The target was an AraC effector-binding domain-containing protein from Cellvibrio.

Target sequence: MNASNNTSADADTIFSPPRIEQAGPFLIAGLREPLDENAPQKIPQLWQQLISRWDEITQRVNTVDYGLCIHLHSHEYYYMAGCGVWDFTGLPESFSPFIIPSHTYAVFTHNGSVLNIRDTIDFVFDKWLPSSGYKHATAPENALHFFERYGEKFDPDTGSGDIEIWLPVTNL

Starting binder sequence: MDELEEILRKVNRNKDMTLEEAFEAFKEAYKEAMKKGEGFDPESDEDYQELLAYFLMLFMKRRR

A model of the two together, with the target as the first chain:
Amino acid sequence: MNASNNTSADADTIFSPPRIEQAGPFLIAGLREPLDENAPQKIPQLWQQLISRWDEITQRVNTVDYGLCIHLHSHEYYYMAGCGVWDFTGLPESFSPFIIPSHTYAVFTHNGSVLNIRDTIDFVFDKWLPSSGYKHATAPENALHFFERYGEKFDPDTGSGDIEIWLPVTNL
Amino acid sequence: MDELEEILRKVNRNKDMTLEEAFEAFKEAYKEAMKKGEGFDPESDEDYQELLAYFLMLFMKRRR
Repeated sequence: MNASNNTSADADTIFSPPRIEQAGPFLIAGLREPLDENAPQKIPQLWQQLISRWDEITQRVNTVDYGLCIHLHSHEYYYMAGCGVWDFTGLPESFSPFIIPSHTYAVFTHNGSVLNIRDTIDFVFDKWLPSSGYKHATAPENALHFFERYGEKFDPDTGSGDIEIWLPVTNL
Repeated sequence: MDELEEILRKVNRNKDMTLEEAFEAFKEAYKEAMKKGEGFDPESDEDYQELLAYFLMLFMKRRR
């Protein structure tokens, strides 16, 4: 129980500072579900649907994939799984468009397997953001809460590499 | 944490799996790594469902 004396394993010690980047817009097409008490069961179903329908999105710009947390209504969030596209023309039935806005982002690299990505997300919100000198630029002014980015070098065999958490921010 | 990475390695051992086979392999690997008993109910286990979502994303990306 004395693991706290090994503060070298503290999230602040392990994680590098984020990079601050002006980026966007990114046009995203994918499938979207409300985040409610049934979200744990709904999100795997969403990915399963996307597996069967992936080839229907023909206008993909690259192999980068996104998991977005979006605030579209008061007190209501949506999860969206998708990919970058060059436009929204002719998207098949039930696919949703979303635009990640042109904005300032704090970008955090996730090290290791995607199966541990919650550790990075917890660090962003519980440790970094409160003392960062930045404000989270989200609802009500911005629908985007944050997103996961699985870049072109992501290795699905290991579930690792080129994994980032993107947080929209403004200066205080 | 090593348990979560072990789950991925065990399932990735056979890259020719169908989706149904991969589902079963992931479920069994999760049960072993998280020391679940015979009463394990995957549909009500929220930690399992969350990890399953990421596993399905990996499965999708491997198919490309």

All structures and binding outcomes described here were predicted by computation, and none was measured in an experiment.

The first design made the swap F59R in helix 3 of the binder, where the phenylalanine grazed the target's I51. It ranked lower than the starting binder, which remained the parent sequence. The variant could not be placed reliably on the target, so its contacts were unknown. A charged arginine was probably a poor neighbor for the nonpolar isoleucine.

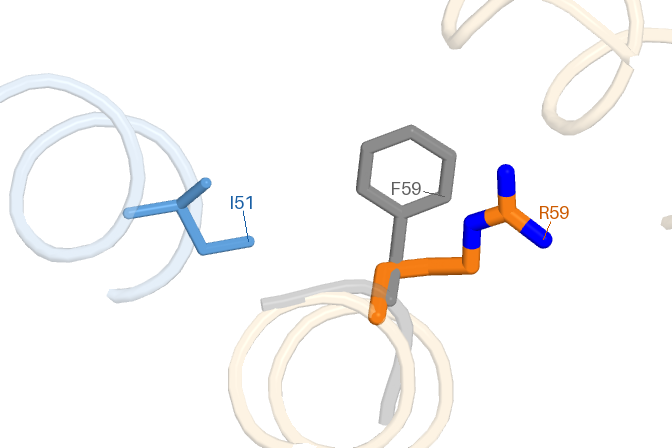
The binder's F59R beside target I51, with the old side chain in gray, the new one in orange and the target residue in blue. The close-ups each come from a single predicted structure, whose polar contacts are dashed; a bond that most other predictions lack is treated as absent in the text.

The swap E50I, also in helix 3, replaced a glutamate that formed a salt bridge with the target's R118. The calculation disfavored it and gave no dependable bound arrangement. Isoleucine cannot pair with a positive charge, so loss of the salt bridge was the likely cost.

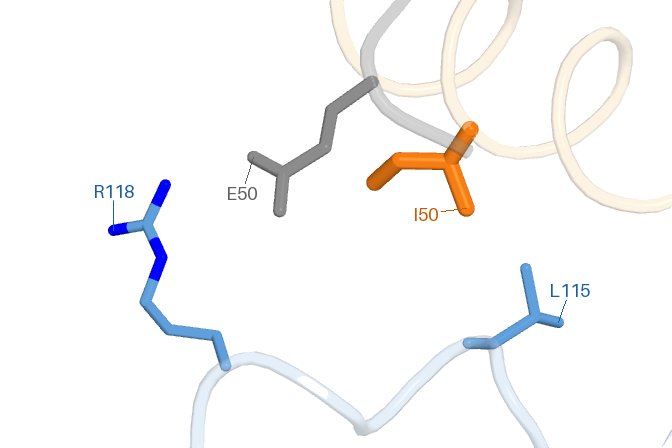
Binder swap E50I, shown with target residues L115 and R118.

Near the end of helix 3, R62S shortened an arginine that rested against the target's P156. This design was predicted to bind better and became the parent sequence. Serine kept the proline contact, and the binder's N12 gained a hydrogen bond to the backbone of that same proline. A smaller side chain may have let this target loop settle more comfortably against the binder.

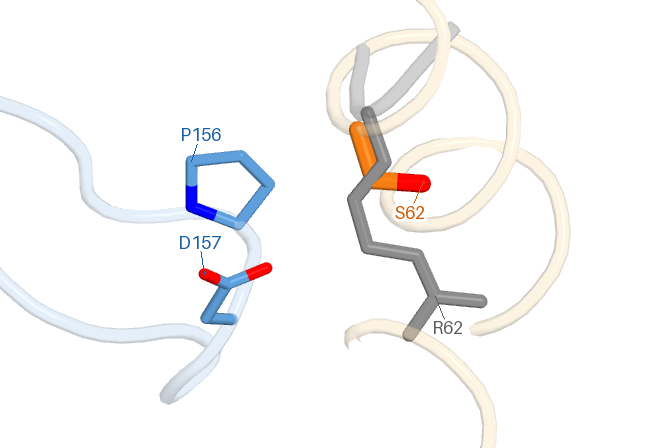
Binder swap R62S, with target residues P156 and D157.

In helix 1, E5V changed a glutamate that lay against the target's S113. The swap was expected to hurt and was not kept. Valine made only glancing contact with target residues S113, L115 and T158. Its short, branched side chain probably reached the surface less well, and valine is also less suited to a helix than glutamate.

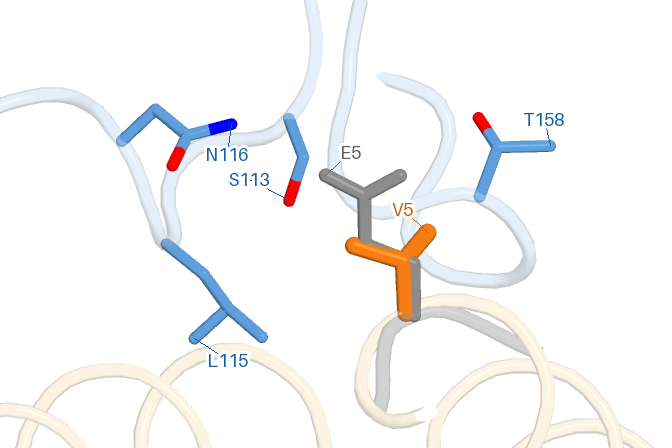
The binder's E5V near target residues S113, L115, N116 and T158.

The neighboring swap L4A trimmed a helix 1 leucine that just brushed the target's L115. The design ranked far lower than the parent sequence, and its position on the target was uncertain. So faint a contact did not explain so large a drop. The leucine may have helped hold the binder's own helices together.

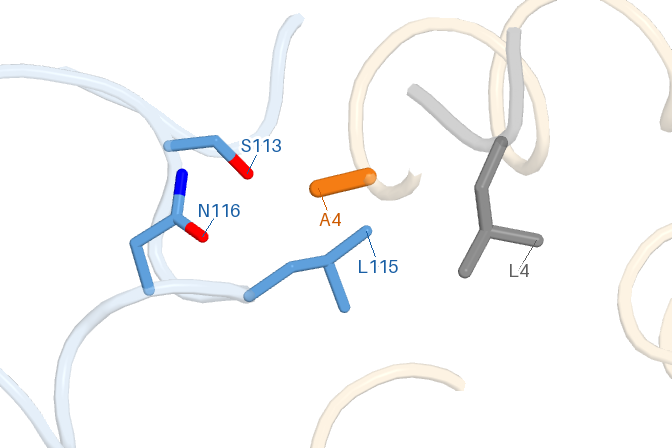
The L4A variant laid onto the parent sequence's pose, with target residues S113, L115 and N116.

With L52P, proline took the place of a helix 3 leucine that leaned on the target's P44. This was predicted to be very harmful, and no trustworthy complex emerged. Proline lacks the backbone amide hydrogen that helical hydrogen bonding requires, so it probably distorted the helix that supplied most of the interface.

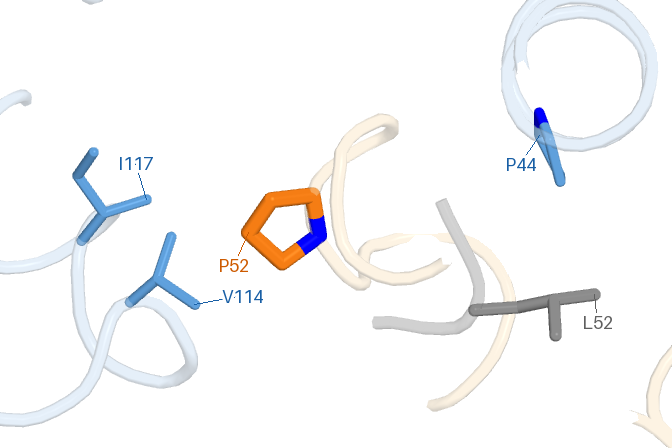
The L52P variant overlaid on the parent sequence's pose, with target residues P44, V114 and I117.

The swap E43A fell in the binder loop before helix 3, where the glutamate had a backbone hydrogen bond to the target's Q41. The calculation strongly disfavored it, leaving the binding geometry unresolved. Alanine has the same backbone groups, so that bond alone did not account for the result. The glutamate's charge or its influence on the loop's shape may have mattered.

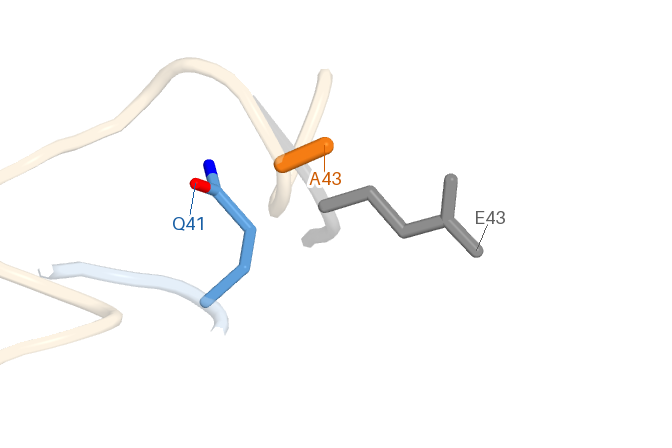
Binder swap E43A next to the target's Q41.

Early in helix 3, E46H exchanged a glutamate that touched the target's P40 for histidine. The design was predicted to bind much worse and could not be positioned with any certainty. The proline contact offered no clear explanation. Negative charge tends to stabilize the beginning of a helix, however, and histidine may have withdrawn that support.

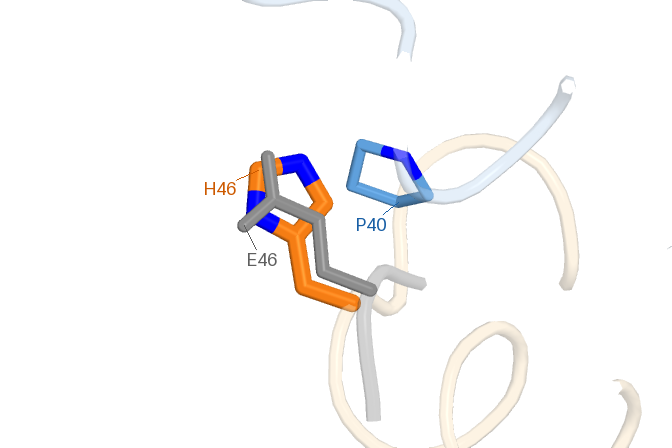
The binder's E46H and the target's P40.

In helix 2, F23S put serine in place of a phenylalanine that lightly touched the target's Q48. It ranked far lower, with no reliable placement from which to read new contacts. Since the ring had done little at the interface, a plausible cause was the loss of nonpolar bulk that supported the binder's fold.

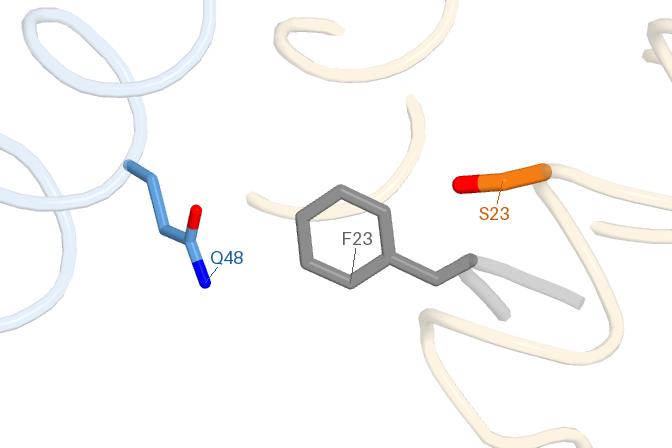
Binder swap F23S, shown with target residue Q48.

One turn earlier in helix 2, L19S replaced a leucine nestled against the target's I51. This swap was expected to hurt badly, and the modelled complex was too uncertain to interpret. Leucine and isoleucine shield each other from water when they meet, a benefit that small, polar serine probably could not provide.

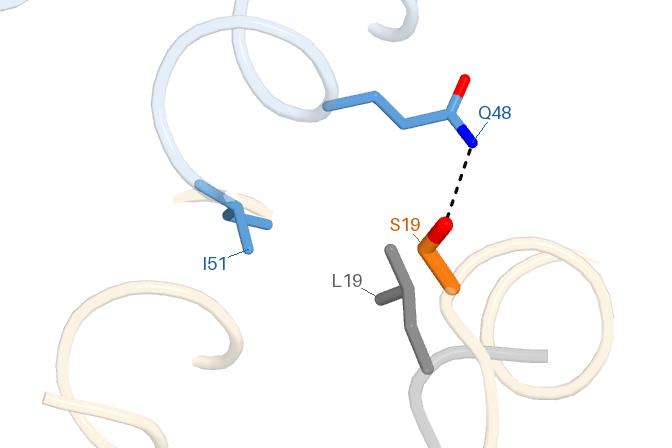
Binder swap L19S, with target residues Q48 and I51.

The swap F23I placed isoleucine at the helix 2 position where phenylalanine skimmed the target's Q48. The calculation strongly favored it, and it joined R62S in the parent sequence. Isoleucine touched that glutamine just as lightly, but contacts shifted elsewhere. The binder's N12 gained contact with target P156 and a hydrogen bond to target D157, while binder R13 formed a salt bridge with the same aspartate. In exchange, binder N12 lost its hydrogen bond to the target's P156 backbone, and binder E5 and Y54 stopped packing against target S113 and E148, respectively. Taken with F23S, this suggested that the position needed a nonpolar side chain, and that a more compact one seated the helices better.

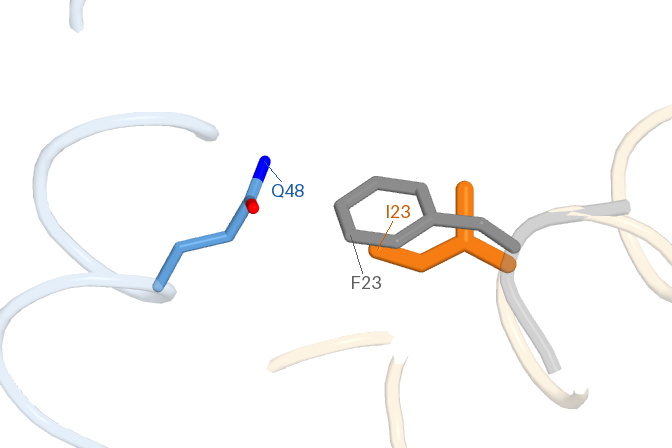
The binder's F23I beside the target's Q48.

With L19I, the helix 2 leucine that met the target's I51 became its isomer. The design ranked far lower than the new parent sequence. Isoleucine touched target Q48 as well as I51, and binder Y54 regained its packing against target E148. However, binder L4 and L56 lost contact with target L115 and W47, respectively, and binder K61 lost a hydrogen bond to the backbone of target Y150. Moving the side chain's branch closer to the backbone may have shifted the whole binder.

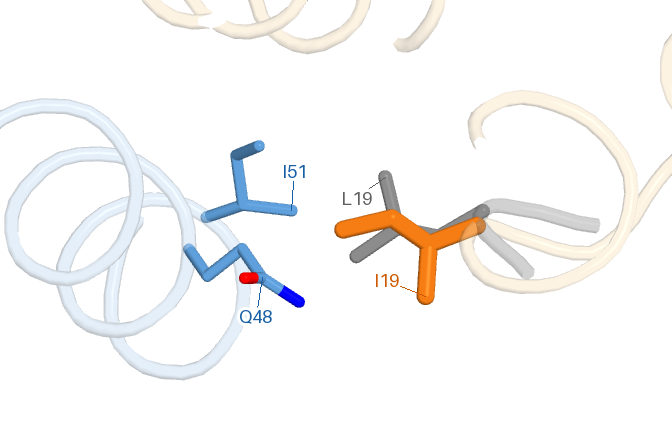
Binder swap L19I alongside target residues Q48 and I51.

In the middle of helix 3, L56V shortened a leucine that sat among the target's P44, W47, Q48 and I51. The swap was predicted to be very harmful. Valine still reached target P44 and Q48, but not W47 or I51. Despite some gains elsewhere, binder L4 and L8 also came away from target L115. Leucine's extra length appeared necessary to span this largely nonpolar face of the target helix.

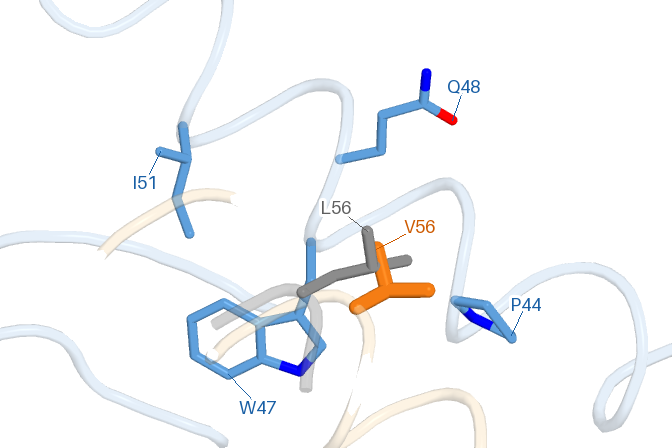
The binder's L56V among target residues P44, W47, Q48 and I51.

Next door, M57D introduced aspartate where methionine contacted the target's aromatic W47, Y150 and F154. This design was predicted to bind far worse, and no convincing bound structure was obtained. Flexible, nonpolar methionine fits well against aromatic rings. A short carboxylate would probably have had to shed water there with little compensation.

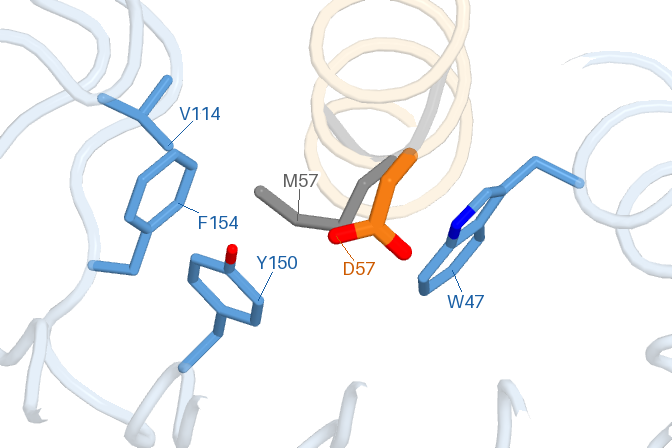
The M57D variant laid onto the parent sequence's pose, with target residues W47, V114, Y150 and F154.

The swap L19Y brought an aromatic ring to the helix 2 site where leucine touched the target's I51. It was strongly disfavored by the calculation. Tyrosine left that isoleucine and instead lay against target Q48, forming a hydrogen bond with it. Among other shifts, binder L4 and L8 lost contact with target L115. With serine, isoleucine and tyrosine all faring poorly, binder position 19 seemed to depend on leucine's particular shape.

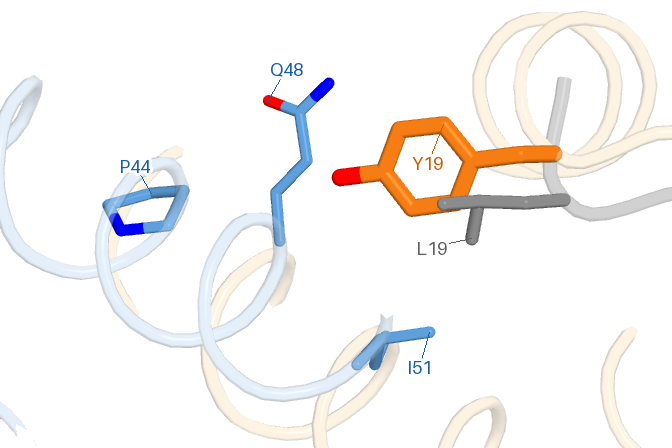
Binder swap L19Y, with target residues P44, Q48 and I51.

In helix 3, Q49S replaced a glutamine that stretched across the target's P40, Q41 and P44. The design ranked lower. Serine stayed against target P40 and made a hydrogen bond to its backbone, but no longer reached Q41 or P44. The new bond apparently did not repay the loss of broader surface contact.

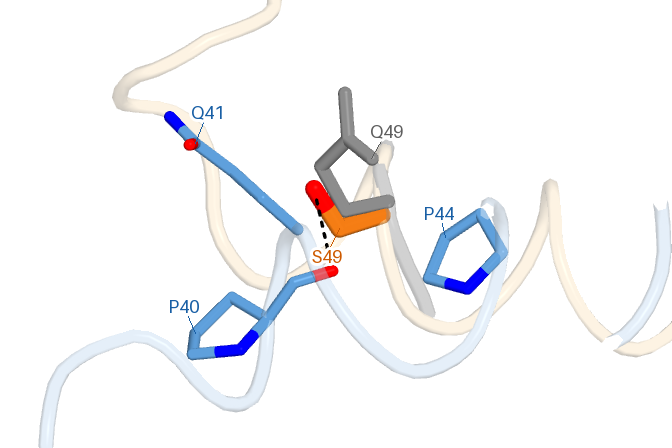
The binder's Q49S facing target residues P40, Q41 and P44.

The swap L58A cut back a helix 3 leucine that touched the target's F154 and P156. It was expected to help, and it entered the parent sequence alongside F23I and R62S. Alanine retained only the contact with target F154. Elsewhere, binder E5, F26 and M57 gained contacts with target S113, L115 and V114, respectively, while binder L4 lost its contact with target L115. Removing bulk may have let the binder sit closer to the target loop bearing those residues.

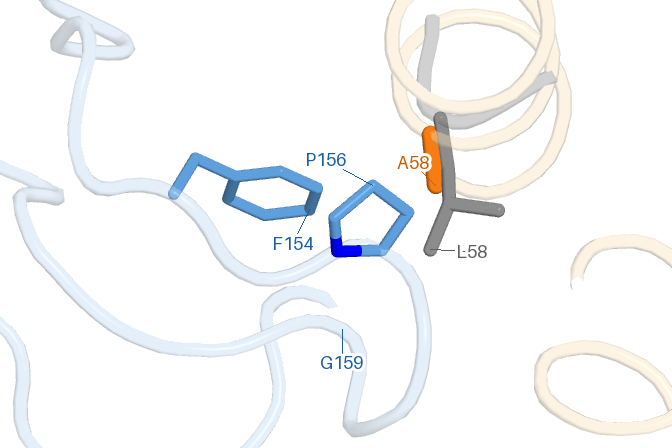
Binder swap L58A, shown with target residues F154, P156 and G159.

With L52M, methionine replaced the helix 3 leucine lying against the target's P44. The swap was predicted to be harmless but of no clear benefit, so the parent sequence stayed as it was. Methionine kept the proline contact, while gains and losses elsewhere seemed to cancel: binder E5 gained a hydrogen bond to target N116, for example, and binder N12 lost its bond to target D157. Unlike L52P, this swap probably preserved the helix.

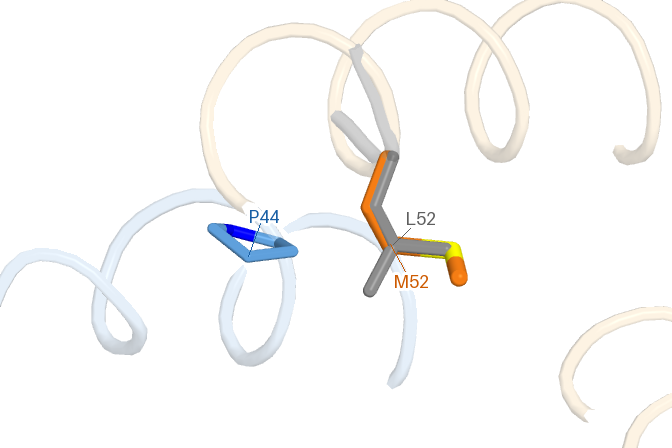
The binder's L52M next to the target's P44.

Toward the end of helix 3, M60K substituted lysine for a methionine surrounded by the target's W47, L50, I51, W54 and D65. The design was predicted to bind worse and was not carried forward. Lysine kept the nonpolar contacts and formed a salt bridge with target D65. Meanwhile, binder R64 lost its own salt bridge to that aspartate and its hydrogen bond to the backbone of target T63, and binder F26 parted from target L115. Lysine seemed merely to displace an existing charge pair while bringing charge into a hydrophobic pocket.

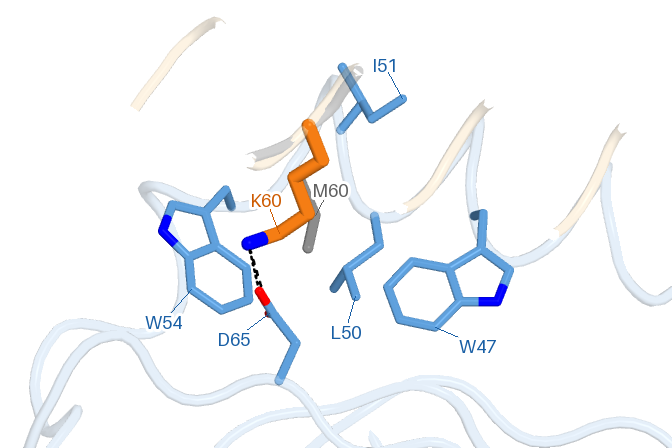
Binder swap M60K among target residues W47, L50, I51, W54 and D65.

The best design overall was F23I+L58A+R62S, which ranked far higher than the starting binder and had a confidently predicted interface.

Its sequence was: MDELEEILRKVNRNKDMTLEEAIEAFKEAYKEAMKKGEGFDPESDEDYQELLAYFLMAFMKSRR

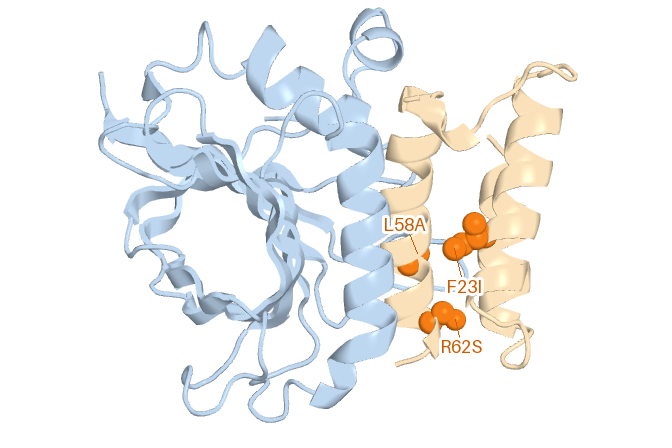
The whole final complex, with the target in pale blue, the binder in pale orange and the side chains changed by F23I+L58A+R62S as orange spheres.

Against this target, the predictions favored an intact helix 3 with a nonpolar center. Binder L56 spanned target P44, W47, Q48 and I51, binder M57 met the target's aromatic W47, Y150 and F154, and binder M60 filled the pocket by target W47 and W54. Leucine or methionine served at binder position 52. Around this center, the calculation preferred to keep the binder's F59, its long Q49, and its glutamates at 43, 46 and 50, the last paired with target R118. Further polar links in the best design joined binder Y54 to target E148, binder K61 and R64 to target D65, and binder N12 and R13 to target D157, although no swap tested them directly.

The predictions also favored small side chains at binder positions 58 and 62, facing the target loop around F154 and P156. In the binder's supporting helices, they preferred leucine at 4 and 19, glutamate at 5 and isoleucine at 23. They disfavored proline within helix 3, charge at binder positions 57, 59 and 60, and shorter side chains at 4, 49 and 56, and a new hydrogen bond or salt bridge was not enough when the swap that made it gave up well-fitted contacts.